# Side-chain replacements in a nanobody against transaldolase

The target is transaldolase from Pseudomonadota: MTLGTAVYSASQGLLAALAGAKYVAPYVNRVDAQGGDGIRMVQELQTLLEHHAPDSMVLAASFKTPRQALDCLLAGCQAITLPLDVAQQMLNTPAVESAIEEV

The starting nanobody, numbered sequentially along its chain, is: EVQLVESGGGVVQPGGSLRLSCAASGFLFSLHPMSWVRQAPGKGPEWVSSISGLNDKTLYADSVKGRFTISRDNSKNTLYLQMNSLRPEDTALYYCARDVLKGDTVRFDVSSQGTLVTVSS

Co-folded model of the target and the binder:
Amino acid sequence: MTLGTAVYSASQGLLAALAGAKYVAPYVNRVDAQGGDGIRMVQELQTLLEHHAPDSMVLAASFKTPRQALDCLLAGCQAITLPLDVAQQMLNTPAVESAIEEV
Amino acid sequence: EVQLVESGGGVVQPGGSLRLSCAASGFLFSLHPMSWVRQAPGKGPEWVSSISGLNDKTLYADSVKGRFTISRDNSKNTLYLQMNSLRPEDTALYYCARDVLKGDTVRFDVSSQGTLVTVSS
Repeated sequence: MTLGTAVYSASQGLLAALAGAKYVAPYVNRVDAQGGDGIRMVQELQTLLEHHAPDSMVLAASFKTPRQALDCLLAGCQAITLPLDVAQQMLNTPAVESAIEEV
Repeated sequence: EVQLVESGGGVVQPGGSLRLSCAASGFLFSLHPMSWVRQAPGKGPEWVSSISGLNDKTLYADSVKGRFTISRDNSKNTLYLQMNSLRPEDTALYYCARDVLKGDTVRFDVSSQGTLVTVSS
């Protein structure tokens, strides 16, 4: 069973949602690697779906670094899919490890 | 290892209510979007409802909108489905799932037996 699809622009994402996709997954790192702005794509897409396709959800995806994932969270993404290695890097940074040990 | 364990199914009369629970472990539940999926006898799987991990955004299939409420308690790693005004066509095996990206598609990651809901008079 398939809930939704990967997209590489905000306009592509809106069209996918209008065609019935419940999840629209902007691929942040793939857009960045092509010279685009993946975080801005997520922000634009969330605004478009809020206005025109509120029965669909943004699932931000395609992360290579903890910074990309954090920037997406700071931009207020509705949902995020983190690769295990990126999630582990977010938990294992020196600052996070120090805070965990003090608790 | 990801584990999902559903409970709360049973037999109920039309118009009745049930609350399903799904205990989750083995992943970052708080950040992860989750779904309920059901499978009626002799039919394929049907998406019921989804909830985000971050903004409490919820989505519902048209067939359950207004009757079912999805929720989660991140402190207990538990997903819920409140089912009201139940109808015989809601009879199905109900699964919770992680919503995962595999390749270019979002799919359900179902790792359990489900919980049976039977609505009959």

All structures and binding effects described here, however plausible, are computed predictions and not measurements.

Mutant 1. Once Ser52 to Phe is introduced, the nanobody is predicted to become a much weaker binder. Ser52 lies against target Met57, whereas the mutant has no reliable bound pose, perhaps because the ring cannot fit there. The starting sequence remains the working design.

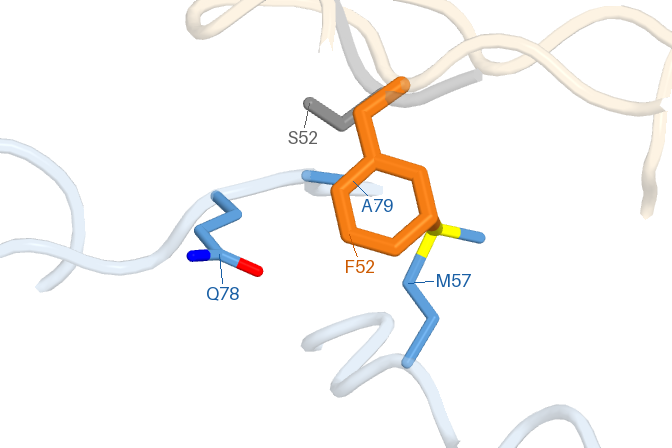
Ser52 to Phe beside target Met57, Gln78 and Ala79, with the old side chain gray, the new one orange and the target blue. Each close-up shows one of several predicted models, with close polar atoms joined by dashes; the text follows the consensus of the predictions, so the two can differ.

Mutant 2. Leu54 to Ile, Arg107 to Tyr and Phe108 to Val: a better predicted binder. Ile54 keeps target Gln78, Ala79 and Ile80 but leaves Leu73 and Cys77, and Tyr107 only grazes the target's N-terminus. Val108 retains the packing against target Met1 and Leu3 and adds a backbone hydrogen bond with Met1. That bond may help, but no replacement is isolated here. All three enter the working design.

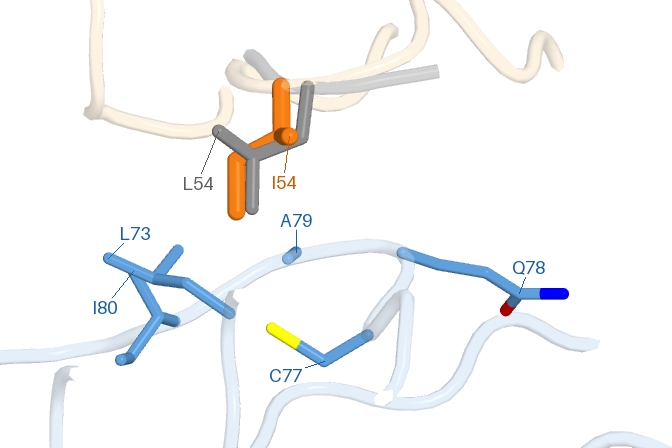
Leu54 to Ile beside target Leu73 and Cys77 through Ile80.

Mutant 3. With Leu28 to Pro, Ser52 to Leu and Ile54 to Leu, binding is expected to be far looser than in the working design. Leu28 has no stable contact, but Ser52 touches target Met57 and hydrogen-bonds to the backbone of Gln78, where binder Ile54 also packs. The mutant cannot be placed with confidence. Crowding at position 52 is a possible cause, and the set is dropped.

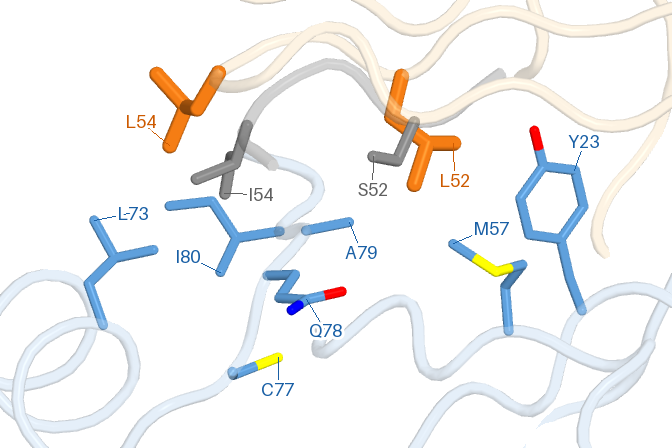
Ile54 to Leu and Ser52 to Leu near target Met57, Leu73 and Gln78.

Mutant 4. For Pro33 to Val, Ser50 to Phe and Lys57 to His, predicted binding is much lower. Beforehand, Pro33 rests on target Tyr23 and Leu59, Ser50 brushes target Leu3 and Tyr23, and Lys57 hydrogen-bonds to the backbone of target Pro54. Afterwards no convincing complex emerges, and the loss cannot be assigned to any one replacement. None is kept.

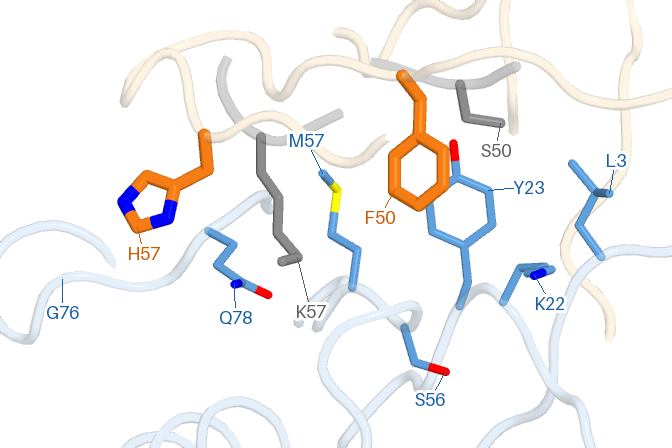
Lys57 to His and Ser50 to Phe near target Leu3, Tyr23, Met57 and Gln78.

Mutant 5. Once Leu59 to Tyr is introduced, the modelled nanobody binds far more weakly. Its leucine fits against target Lys22, Asp55, Ser56 and Met57. Tyrosine yields no dependable pose, which suggests that a long, rigid ring does not suit this site. Leucine stays.

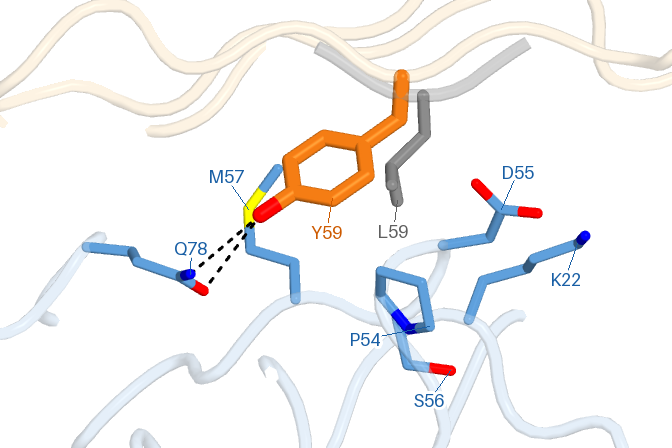
Binder Leu59 to Tyr beside target Lys22 and Pro54 through Met57.

Mutant 6. Ile54 to Leu: essentially no change in predicted binding. Leucine regains target Leu73 and Cys77, while binder Asp104 loses a hydrogen bond to target Tyr27. Since the two isomers perform alike, the gain in mutant 2 probably comes from position 107, position 108 or both. The working design keeps isoleucine.

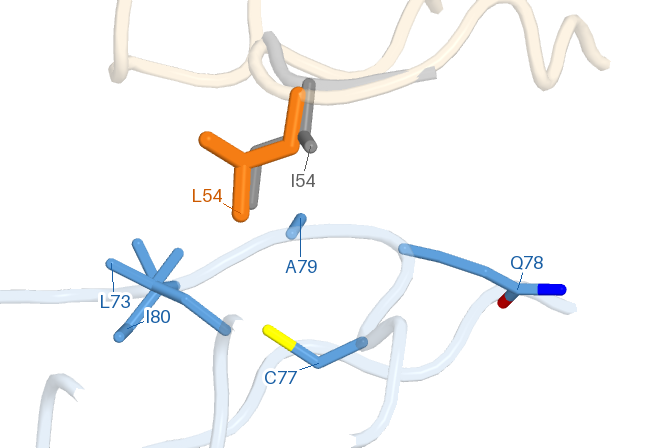
Ile54 to Leu beside target Leu73 and Cys77 through Ile80.

Mutant 7. The mutant carrying Ile54 to Leu, Tyr107 to His and Val108 to Phe is expected to bind more loosely than the working design. Leu54 adds a backbone hydrogen bond with target Gln78, and His107 only skims target Met1. Phe108 still covers target Met1 and Leu3, but the backbone bond with Met1 disappears, as does that between binder Asp104 and target Thr5. Leu54 alone is neutral, so suspicion falls on positions 107 and 108. The set is discarded.

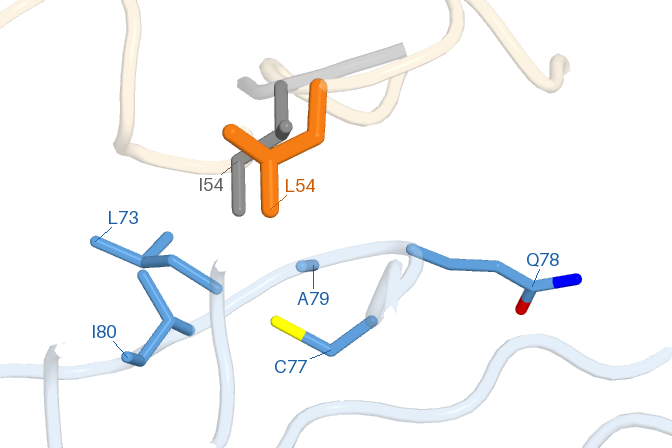
Ile54 to Leu with target Leu73, Cys77, Gln78, Ala79 and Ile80.

Mutant 8. For Ser35 to Lys, computed binding is sharply lower. The serine makes only glancing contact with target Leu3, and the mutant finds no credible pose. A long, charged side chain may be hard to bury beside that hydrophobic residue. Serine is retained.

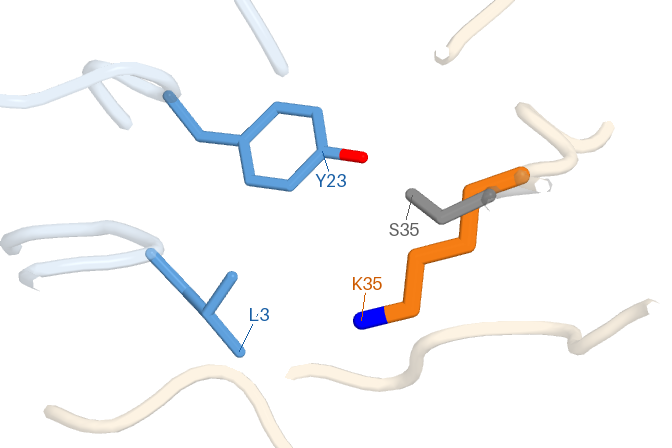
Ser35 to Lys near target Leu3 and Tyr23.

Mutant 9. Once Ile54 to Val is introduced, the nanobody is predicted to become a tighter binder. Valine holds target Gln78, Ala79 and Ile80 and, although smaller, also reaches Leu73 on a target helix. Leucine reaches Leu73 without benefit, so that contact alone does not explain the gain; the compact side chain may simply seat more easily. Val54 joins the working design.

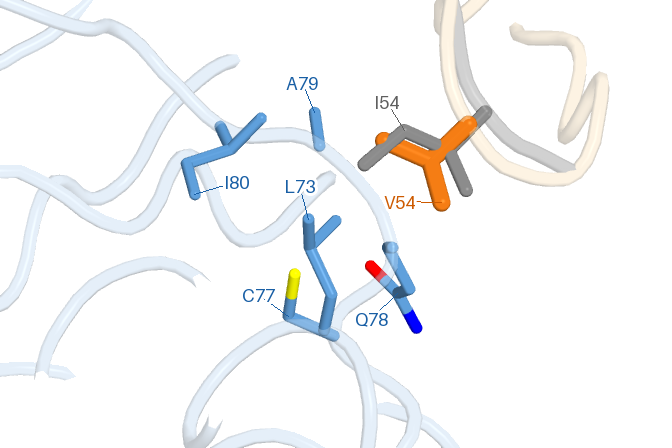
Ile54 to Val beside target Leu73 and Cys77 through Ile80.

Mutant 10. Val106 to Asp: a far worse predicted binder. Val106 pairs its backbone with the target strand at Leu3 and Gly4 and packs against target Gly4, Tyr23 and Leu59. With aspartate there is no trustworthy pose, plausibly because a carboxylate must shed water to enter this largely nonpolar site. Valine remains.

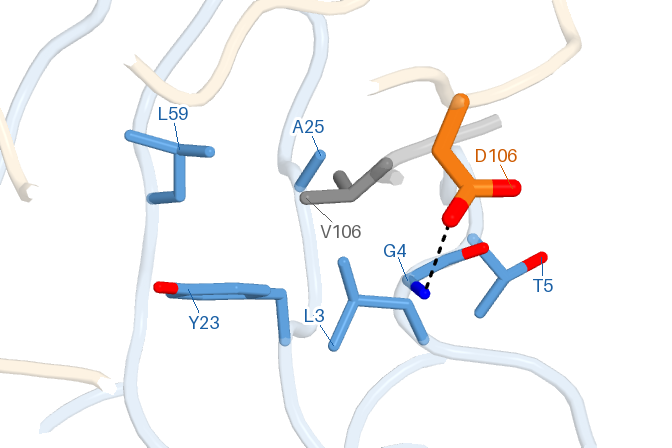
Val106 to Asp among target Leu3, Gly4, Tyr23 and Leu59.

Mutant 11. With Leu59 to Asp, the binder is expected to hold much more loosely than the working design. Aspartate forms a salt bridge with target Lys22 but gives up the packing on Asp55, Ser56 and Met57. Binder Ser50 and Ser52 also lose their packing on target Tyr23 and Met57, respectively. The ion pair apparently cannot make up for the lost fit, and the replacement is dropped.

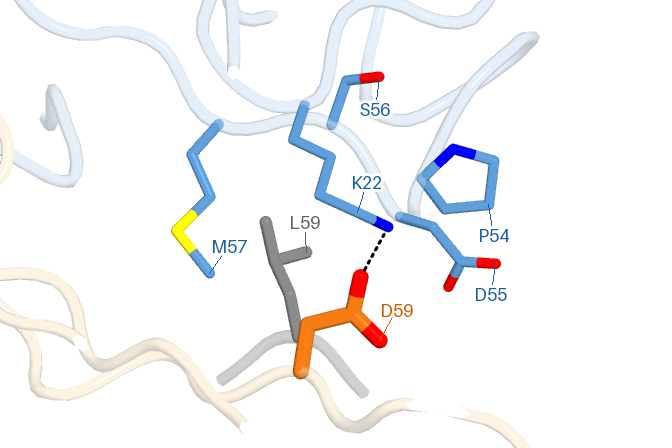
Binder Leu59 to Asp beside target Lys22 and Pro54 through Met57.

Mutant 12. For Asp56 to Gly, predicted binding is higher. Neither residue makes a lasting contact with the target, so the contacts do not explain the result. Glycine may ease a turn in the binder's loop, or removing the charge may help. Gly56 is carried forward.

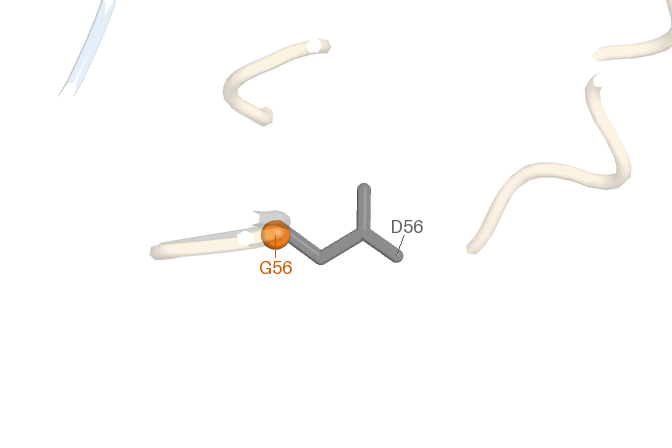
Asp56 to Gly, with no target residue near enough to be drawn.

Mutant 13. Once Val106 to Thr is introduced, the modelled binder becomes much weaker. Threonine preserves valine's backbone pairing and packing partners, but binder Leu101 loses target Ala25 and binder Asp104 loses its hydrogen bond to target Tyr27. The two side chains are nearly the same shape, so polarity is the likely fault, as with aspartate. Val106 stays.

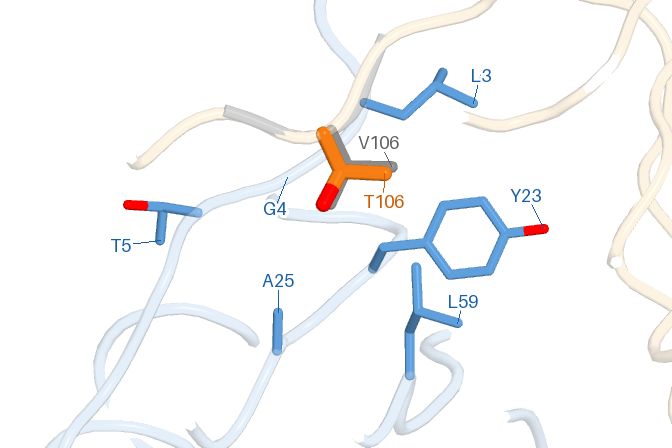
Val106 to Thr among target Leu3, Gly4, Tyr23 and Leu59.

Mutant 14. Asp99 to Ile: a worse binder in the prediction. Isoleucine packs against target Leu3 and Tyr23 but cannot reproduce aspartate's hydrogen bond to Tyr23. Binder Ser50 now bonds to that tyrosine, yet binder Lys57 loses its bond to target Pro54, and binder Leu59 leaves target Lys22 and Ser56. The added nonpolar contact seems not to cover these losses, and Asp99 is kept.

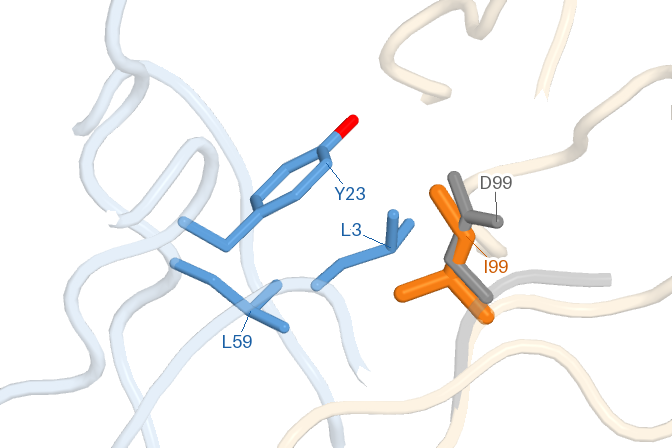
Asp99 to Ile near target Leu3, Tyr23 and Leu59.

Mutant 15. The nanobody with Leu59 to Thr is expected to bind far more loosely than the working design. Where leucine spans target Lys22, Asp55, Ser56 and Met57, threonine meets only Asp55, and binder Asp104 loses its bond to target Thr5. Taken with tyrosine and aspartate, this suggests a need for an aliphatic side chain of about leucine's reach. The working design is unchanged.

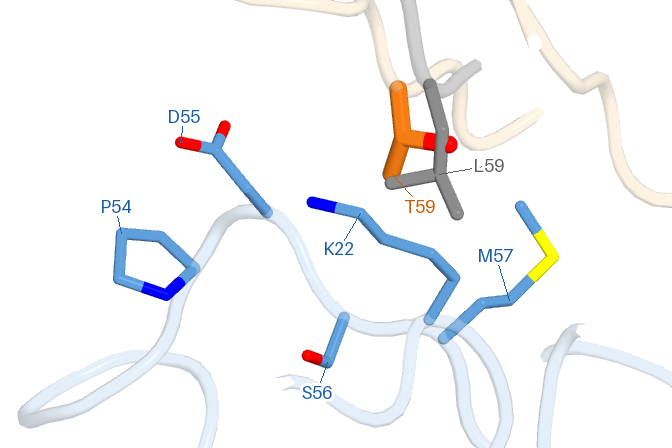
Binder Leu59 to Thr beside target Lys22 and Pro54 through Met57.

Mutant 16. For Lys57 to Val, computed binding is lower. Valine still touches target Met57 and Gln78, but it has no amino group to hydrogen-bond to the backbone of target Pro54. Loss of that bond probably contributes to the decline, and lysine is retained.

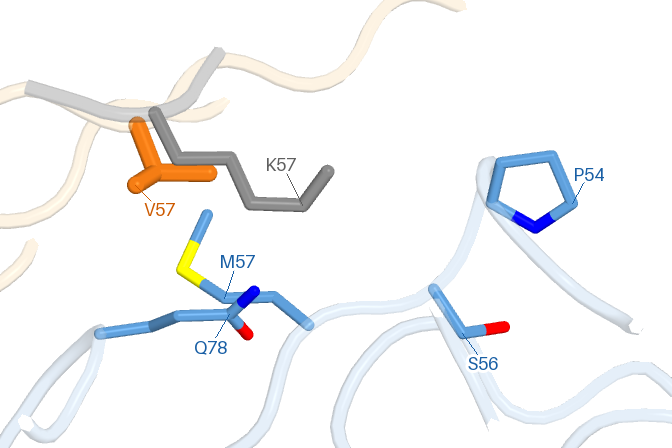
Lys57 to Val near target Pro54, Ser56, Met57 and Gln78.

Mutant 17. Once Leu31 to Asn, Ile51 to Pro and Val106 to Asn are introduced, the nanobody is predicted to bind far more weakly. Leu31 lightly touches target Ile80 and Leu82, Ile51 grazes target Tyr23, and Val106 sits against the target's N-terminal strand. The mutant has no reliable pose. A polar residue at 106 fits the earlier losses, but proline could also distort the binder's backbone, and the effects cannot be separated. None is adopted.

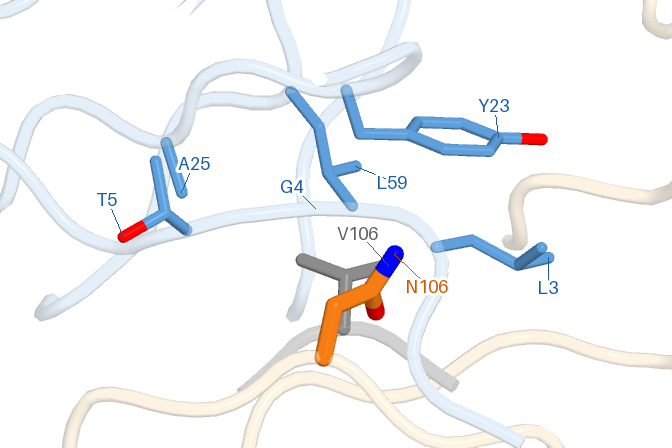
Val106 to Asn among target Leu3, Gly4, Tyr23 and Leu59.

The best design is mutant 12, which differs from the start by Leu54 to Val, Asp56 to Gly, Arg107 to Tyr and Phe108 to Val. It is predicted to bind far better than the starting nanobody, and its interface is modelled with moderate confidence.

Its sequence is: EVQLVESGGGVVQPGGSLRLSCAASGFLFSLHPMSWVRQAPGKGPEWVSSISGVNGKTLYADSVKGRFTISRDNSKNTLYLQMNSLRPEDTALYYCARDVLKGDTVYVDVSSQGTLVTVSS

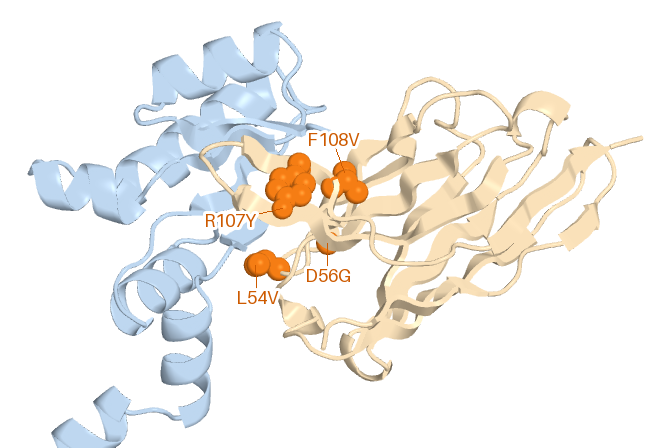
The final complex, with the target pale blue, the binder pale orange and the side chains that differ from the start as orange spheres.

Against this target, the predictions favor a binder whose backbone pairs with the N-terminal segment from Met1 to Ala6, here through binder Asp104, Val106 and Val108. Position 106 does best with nonpolar valine, and Tyr107 and Val108 are supported only as a pair. Binder Asp99 supplies a hydrogen bond to target Tyr23. Along target Pro54 through Met57, the preferred binder residues are a long hydrogen-bond donor, lysine, at 57 and an aliphatic leucine at 59. Compact valine suits binder position 54, against target Leu73, Ala79 and Ile80, and glycine is favored at 56 without any steady contact.

The predictions argue against bulky side chains at binder position 52, lysine at 35, polar groups at 106, and nonpolar replacements that remove the hydrogen bonds at 57 or 99. They also disfavor giving up leucine's packing at 59, even for a salt bridge.